Side-chain chemistry at a nanobody interface with an IS110-like transposase domain

A binder at this site had to satisfy polar backbone groups along a strand, cover hydrophobic side chains on a neighbouring helix, and accommodate the lysines around both. The target was a transposase IS110-like N-terminal domain-containing protein from ecological metagenomes, possibly a single domain of it.

Target sequence: MYYIGIDVSKKDLSVFDGKKDLKFINKEGLKSFKKYLKKKVNFSDLVITFEPTGVYSLYLKEFCAKNSIKAYIVNPKKSHNFTRALGKRSKTDKIDARILYQFHKLIDLKVSSSR

Starting nanobody: QVQLVESGGGLVQAGGSLTLSCVASGRTSSIDVTGWFRQAPGKEREFVAAIDLSGGSTNYADSVKGRFTISRDDAKNTVYLQMNSLKPEETAVYYCAALRERRLGYSYDVDLYWGQGTQVTVSS

Predicted starting complex, target first:
């Protein structure tokens, strides 16, 4: 399996592929992103992990569905502890592409056990 | 619906040991995987260890393999991280994370729960 983490913003897809950080323009850059992925891997072996960012992540979700790419959509849940951290969101509360990539270490356990 | 509370952090000398605990409450039967991440000052949060709560399979970051052990006590809804032979560069806030998969099919929606973190400081 090949794993990619993507931090989705209004303007950009910030991609970590396990070795490199890459950037693609959100929506319009998906053609370039598809070309990059096709050079790397068969899409049946690809897992993309990202966090929903409202309307901005829908383009990536549709892209994955259209291309039969497995998408793990990680929804951080609010908790009393999470919302009380110094009364402010720290820079570390954002789940960036590198952290999203690392979730394969948890997701991979689930995929293996389901075989 | 799930709350995670870490404990067991503190100050320890290099080469020492600590045991971290992550206690889950709420709808804990729906949790599929529990793991630990850590974040050192000025660095990104990074994976440490995880355990699959249905099958018991474990995974470790290469940097901790052989020194850290993740385990569970299902009766207490608790996951432990035993940290041995600690190094100064392992000074960080350690966070418990839990994953719940909500649906099957083409795309998987995964609920992620974080704890508040517990500080581990390893002095040289």
């Amino acid at each position: 399996m090949y794993y990619i983490g993507i931090d989705v913003s209004k303007k950009d897809l910030s991609v970590f592929d396990g070795k490199k950080d890459l950037k693609f323009i959100n929506k319009e850059g998906l053609k370039s992103f598809k070309k990059y992925l096709k050079k790397k891997v068969n899409f049946s072996d690809l897992v993309i992990t990202f966090e929903p960012t409202g309307v901005y992540s829908l383009y990536l979700k549709e892209f994955c569905a259209k291309n039969s790419i497995k998408a793990y959509i990680v929804n951080p849940k609010k908790s009393h502890n999470f919302t009380r951290a110094l009364g402010k969101r720290s820079k570390t509360d954002k789940i960036d592409a590198r952290i999203l990539y690392q979730f394969h270490k948890l997701i991979d356990l689930k995929v293996s056990s389901s075989r | 619906q799930v709350q995670l509370v870490e404990s067991g952090g503190g100050l320890v000398q290099a080469g020492g040991s600590l045991t971290l605990s992550c206690v889950a409450s709420g709808r804990t039967s729906s949790i599929d995987v529990t793991g630990w991440f850590r974040q050192a000052p000025g660095k990104e949060r990074e994976f440490v260890a995880a355990i699959d709560l249905s099958g018991g399979s474990t995974n470790y970051a290469d940097s901790v393999k052989g020194r850290f052990t993740i385990s569970r006590d299902d009766a207490k809804n608790t996951v432990y991280l035993q940290m041995n032979s600690l190094k100064p560069e392992e000074t960080a806030v350690y966070y418990c994370a839990a994953l719940r998969e909500r649906r099957l099919g083409y795309s998987y929606d995964v609920d992620l729960y974080w704890g508040q973190g517990t500080q581990v400081t390893v002095s040289s």

Numbering is sequential along each chain, rather than by an antibody scheme. All structures, gains, losses and ties described here were computed, not measured.

The starting nanobody, the first baseline, paired its CDR3 backbone with the target's Ala71–Lys77 stretch, while framework aromatics covered target Phe103 and Leu106. Each design was made from the baseline then current and compared with it. Edited residues are always the binder's, and their contact partners the target's.

1. Ile51→Glu altered a CDR2 residue that grazed target Leu109, and Leu99→Tyr a CDR3 residue resting on target Leu106. The design came out behind in the prediction. Tyr99 added a hydrogen bond to the Leu106 backbone, but binder Phe37 and Trp114 lost target Phe103, which may have outweighed it.

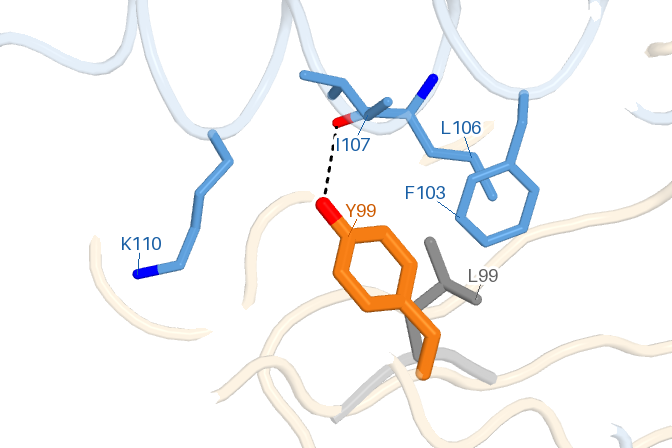
Leu99→Tyr beside target Phe103, Leu106 and Ile107, with the old side chain gray, the new one orange and target residues blue. The close-ups each come from a single predicted structure, whose polar contacts are dashed; a bond that most other predictions lack is treated as absent in the text.

2. Arg102→Ser, at a CDR3 position without lasting contacts, accompanied Leu112→Phe. Leu112 had packed against target Val74 and Phe103 and made backbone hydrogen bonds with Asn75 and Lys77. The calculation disfavored the pair. Phe112 touched target Phe103 and Leu106 but lost Val74 and the backbone bonds, suggesting that the ring pushed the loop off the strand.

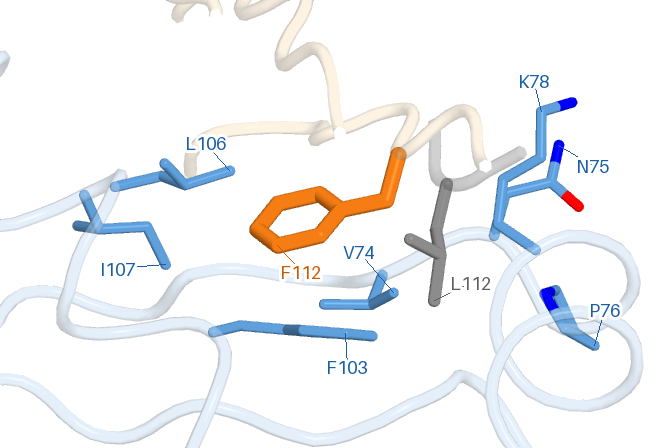
Leu112→Phe among target Val74, Asn75, Phe103 and Leu106.

3. Tyr106→Phe and Asp111→Asn changed CDR3 residues that respectively touched target Ser68 and formed a salt bridge with Lys77. Predicted binding was essentially unchanged. Phe106 gained backbone pairing with Ala71, while Asn111 still touched Lys77 without the salt bridge. Either both changes mattered little or they cancelled.

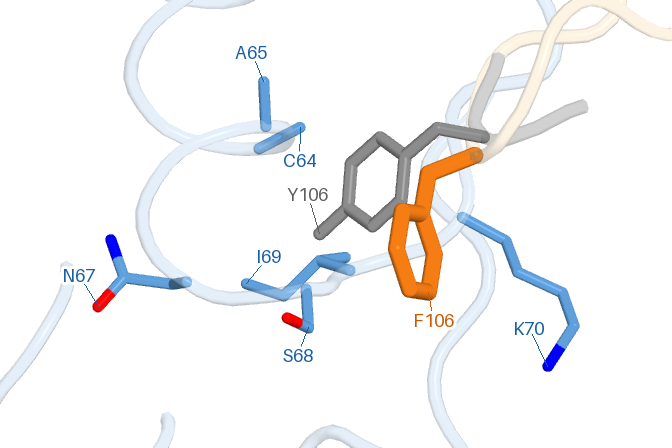
Tyr106→Phe near target Ser68, Ile69 and Lys70.

4. Ile51→Trp and Thr58→Ile enlarged CDR2 residues that only brushed target Leu109. This design fell far behind in the prediction, with no dependable binding pose. Such marginal contacts do not explain the loss; the added bulk may have disturbed the nanobody itself.

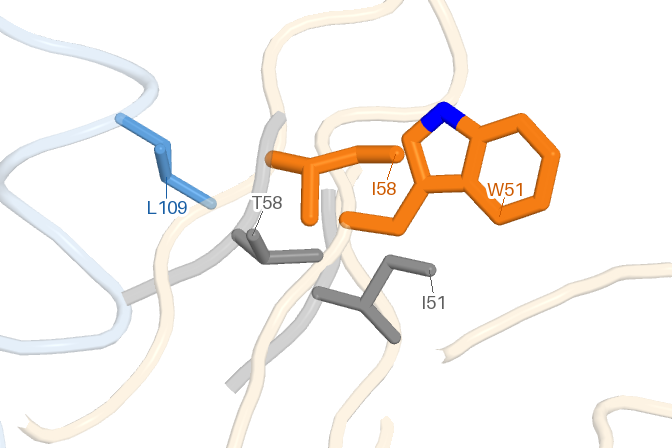
Ile51→Trp and Thr58→Ile with target Leu109.

5. Arg103→Tyr replaced a CDR3 residue with no persistent partner, and Asp111→Trp replaced the salt-bridge partner of target Lys77. The calculation strongly disfavored the design and could not place it confidently. Since Asn111 had been tolerated, the indole's size was a likelier cause than lost charge, although Tyr103 could also have contributed.

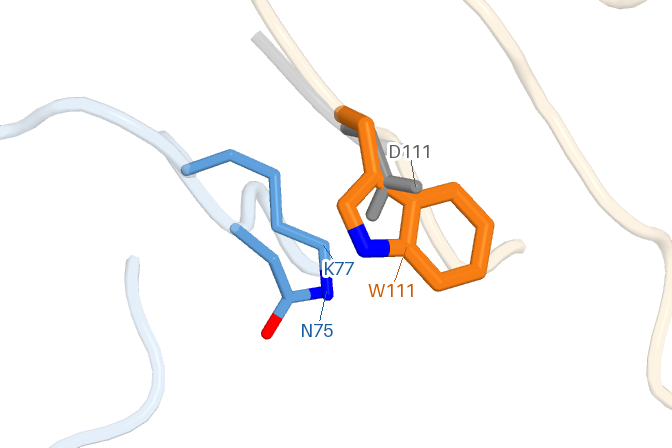
Asp111→Trp beside target Asn75 and Lys77.

6. Asp111→Glu lengthened the acid facing target Lys77, while Leu112→Lys replaced the leucine against Val74 and Phe103. The design was predicted to bind much more weakly, and its pose was uncertain. Burying a charged amine among hydrophobic side chains was the more plausible penalty.

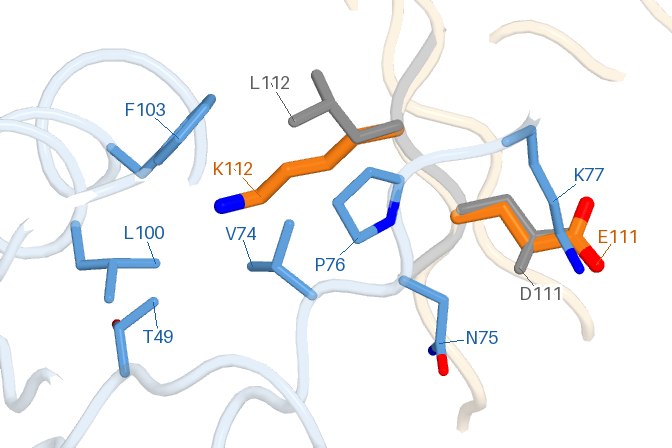
Leu112→Lys and Asp111→Glu, overlaid on the baseline pose, near target Val74, Lys77 and Phe103.

7. Gly55→Ser, at a CDR2 position without steady contacts, joined Tyr106→Phe and Ser107→Thr, where the old residues touched target Ser68 and Ala71 respectively. The prediction was level with the baseline. Phe106 again paired with the Ala71 backbone, and Thr107 packed against Ile73 instead of Ala71, apparently an even exchange overall.

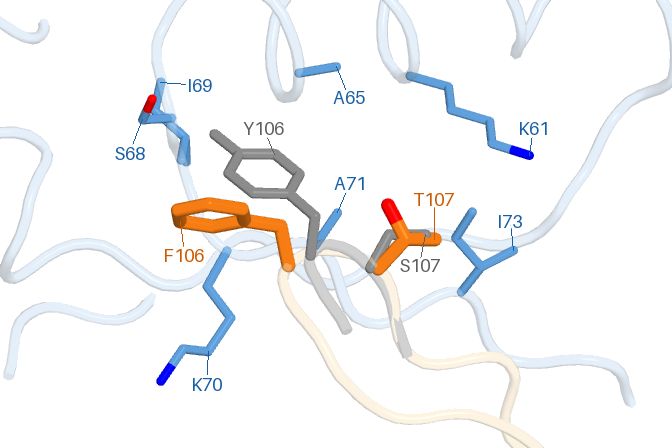
Tyr106→Phe and Ser107→Thr near target Ser68, Ala71 and Ile73.

8. Ser57→Leu, Tyr106→Lys and Asp111→Thr replaced residues that respectively skimmed target Leu109, touched Ser68 and paired with the charge of Lys77. The design was disfavored by the calculation, and no reliable pose emerged. Adding a lysine while removing an acid may have suited this lysine-rich surface poorly, but no single edit could be blamed.

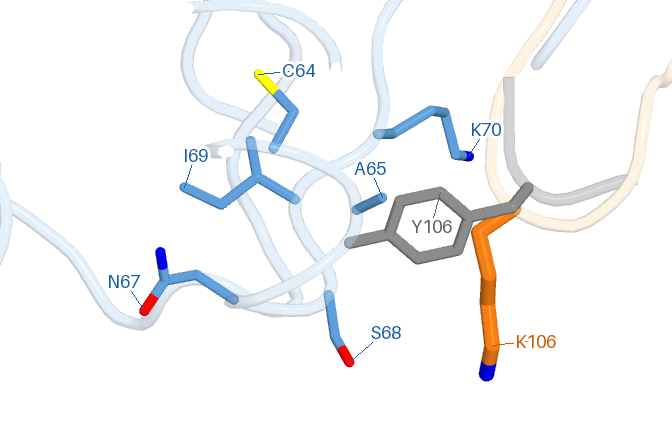
Tyr106→Lys near target Ser68, Ile69 and Lys70.

9. Asn59→Ser shortened a CDR2 residue that hydrogen-bonded to the target Lys105 backbone and touched Leu109. Tyr108→Leu replaced a CDR3 ring lying on target Tyr72, at a position whose backbone paired with Ala71 and Ile73. The design came out far ahead in the prediction and became the baseline. Leu108 kept those contacts and also reached target Ile107, as did binder Leu99; Ser59 retained Leu109 but lacked the hydrogen bond in this model. The branched leucine probably fitted better between strand and helix, although the edits were not separated.

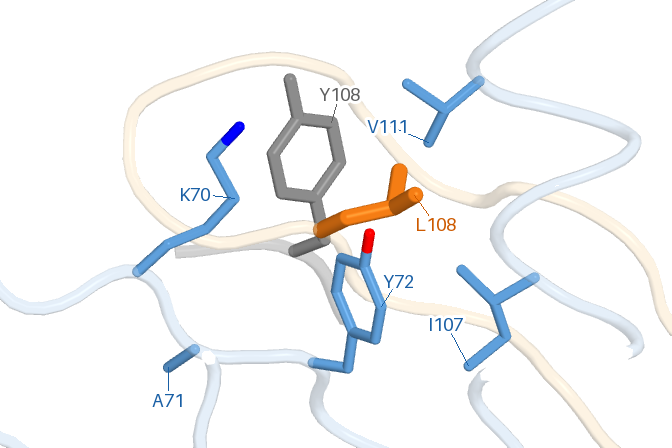
Tyr108→Leu beside target Ala71, Tyr72 and Ile107.

10. Asp52→Arg, Tyr106→Leu and Asp111→Glu came together. In the new baseline, CDR2 Asp52 hydrogen-bonded to target Ser113, Tyr106 bonded to the backbone of Ser68 and Ile69, and Asp111 touched Lys77. The calculation favored the combination, which was carried forward. Arg52 reached the target Ile107 backbone and Leu109, binder Leu106 packed against Ser68 and Lys70 and paired with Ala71, and Glu111 stayed on Lys77. These contacts apparently outweighed the lost ones, including binder Asp32's salt bridge with target Lys110. The tolerance of Glu111 also pointed to Lys112 as the difficulty in design 6.

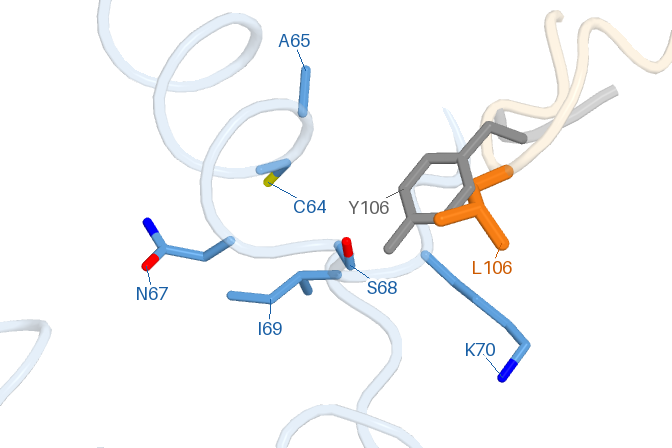
Tyr106→Leu near target Ser68, Ile69 and Lys70.

11. Ser57→Arg, Leu106→Phe and Ser107→Thr altered residues that respectively touched target Leu109, held the Ser68–Ala71 segment, and grazed Ala71 and Ile73. Weaker binding was predicted. Arg57 bonded to the Leu109 backbone, Thr107 met Ile73, and binder Asp32 regained its salt bridge. However, Phe106 kept only a glancing contact with Lys70, and binder Arg52 lost its bond to Ile107. Those losses may have dominated, though Phe106 had been tolerated on the original baseline.

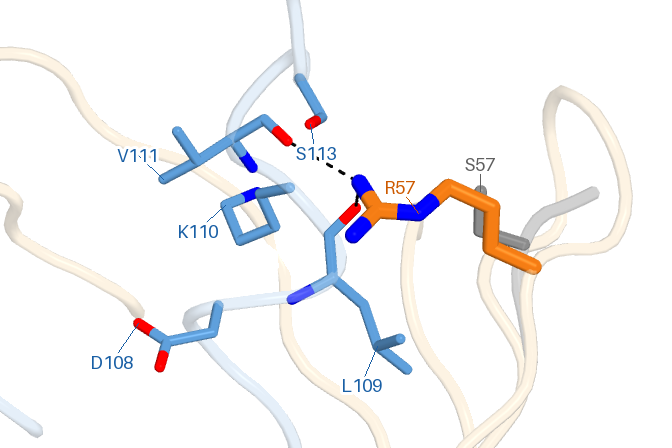
Ser57→Arg near target Leu109, Lys110 and Ser113.

12. Ser107→Thr and Asp109→Tyr replaced CDR3 residues that made only slight contact with target Ile73. The design was predicted to bind more tightly, and both edits entered the baseline. Both new side chains packed against Ile73, and Tyr109 hydrogen-bonded to target Lys61. Because Thr107 had appeared earlier without a gain, the tyrosine, combining a nonpolar ring with a polar tip, was the likelier contributor.

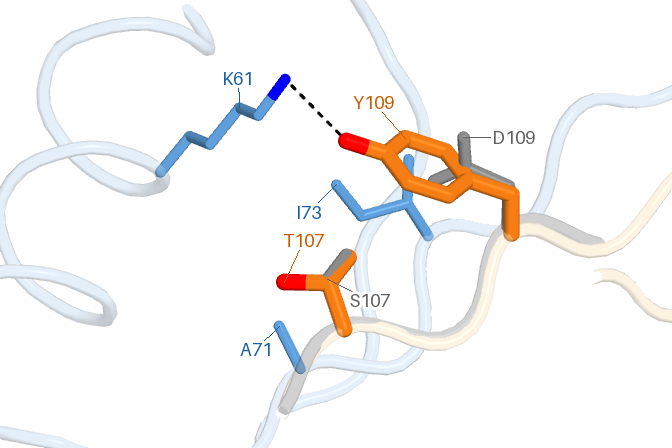
Ser107→Thr and Asp109→Tyr with target Lys61, Ala71 and Ile73.

13. Ser59→Asn and Leu108→Tyr restored the starting residues. Ser59 by now bonded to the target Lys105 backbone and touched Leu109, while Leu108 packed against Tyr72 and Ile107. The reversal came out behind in the prediction. Asn59 reproduced the serine's contacts, whereas Tyr108 kept the backbone pairing but missed Ile107, supporting the inference that leucine fitted better there.

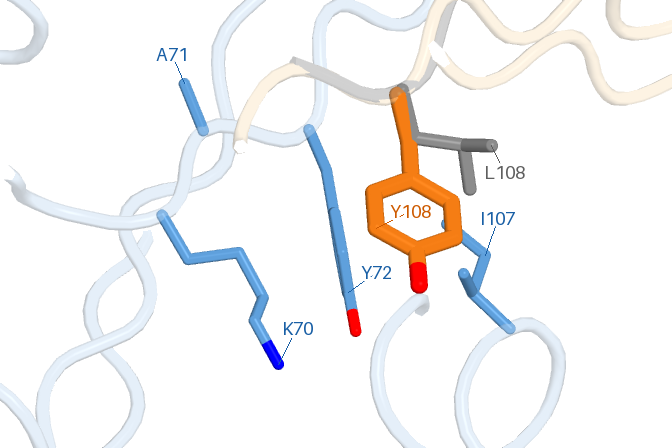
Leu108→Tyr beside target Ala71, Tyr72 and Ile107.

14. Gly35→Ser added a side chain where CDR1 skimmed target Leu106. Leu112→Pro replaced the residue packed against Val74, Pro76 and Phe103 and paired with Asn75 and Lys77. The calculation disfavored this design by a wide margin. Ser35 gained packing on Leu106, but Pro112 lost Pro76 and the backbone bonds. Proline has no amide hydrogen and constrains the chain, which probably broke the pairing.

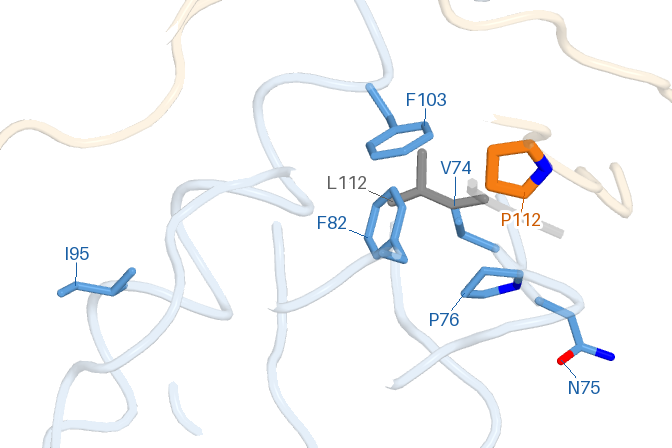
Leu112→Pro among target Val74, Asn75, Pro76 and Phe103.

15. Tyr109→Trp, Val110→Glu and Glu111→Gln changed consecutive CDR3 residues. Tyr109 had contacted target Lys61 and Ile73, Val110 had packed on Val74 and paired with Ile73 and Asn75, and Glu111 had touched Lys77. Predicted binding was far weaker, and the model found no trustworthy arrangement. A carboxylate against Val74 was a plausible cause, as was the loss of the tyrosine hydroxyl.

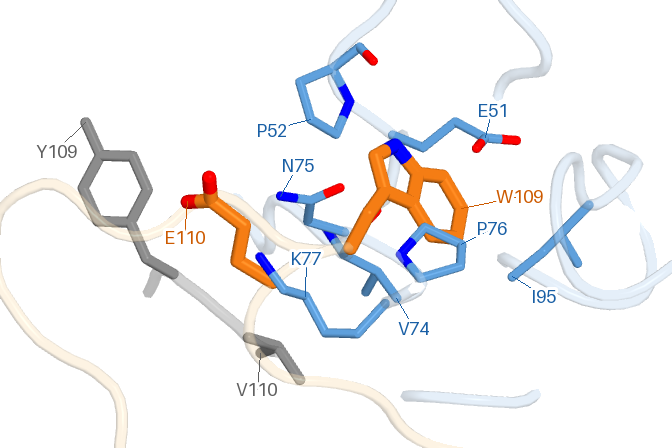
Tyr109→Trp and Val110→Glu, overlaid on the baseline pose, near target Val74, Asn75 and Lys77.

16. Ala50→Val enlarged a CDR2 residue against target Leu106, and Leu106→Met changed the binder residue contacting Ser68, Lys70 and Ala71. The prediction showed no clear difference, so the baseline stood. Met106 preserved the leucine's contacts. Val50 reached target Leu109, but binder Arg52 and Ser57 lost it, suggesting that packing was merely redistributed.

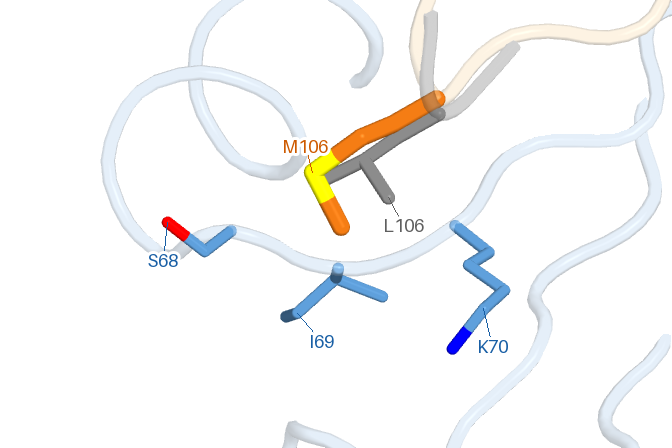
Leu106→Met near target Ser68, Ile69 and Lys70.

Design 12 was the best overall, with a confidently modelled interface and far tighter predicted binding than the start. It carried Asp52→Arg, Asn59→Ser, Tyr106→Leu, Ser107→Thr, Tyr108→Leu, Asp109→Tyr and Asp111→Glu.

Final nanobody: QVQLVESGGGLVQAGGSLTLSCVASGRTSSIDVTGWFRQAPGKEREFVAAIRLSGGSTSYADSVKGRFTISRDDAKNTVYLQMNSLKPEETAVYYCAALRERRLGLTLYVELYWGQGTQVTVSS

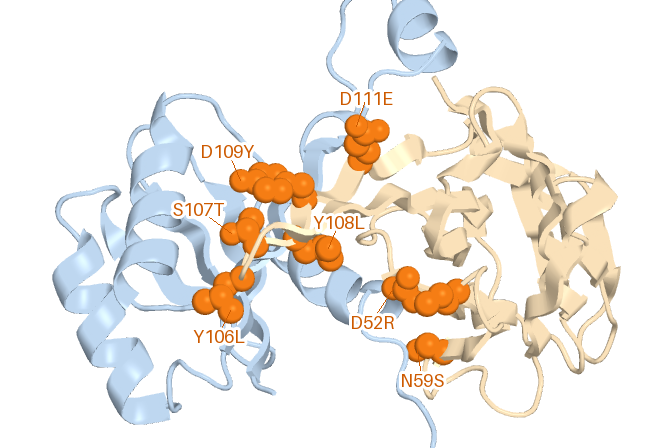
The final complex, with the target pale blue, the binder pale orange and side chains that differ from the start as orange spheres.

The predictions favored a binder whose CDR3 backbone paired with the target's Ala71–Lys77 stretch through positions 106, 108, 110 and 112. Preferred side chains there were aliphatic: leucine or methionine at 106, leucine at 108 reaching target Ile107, valine at 110, and leucine at 112 against target Val74 and Phe103. Between them, Thr107 and Tyr109 covered target Ile73, with the tyrosine hydroxyl meeting Lys61. Binder Phe37, Phe47, Leu99 and Trp114 covered the target helix, and Arg52 and Ser59 bonded to its backbone.

Because edits came in groups, individual preferences remained inferences. The calculations disfavored designs with charge at binder positions 110 or 112, phenylalanine or proline at 112, tryptophan at 111, or replacements for Ile51. Added hydrogen bonds and salt bridges did not reliably improve predicted binding when backbone pairing or hydrophobic packing was lost.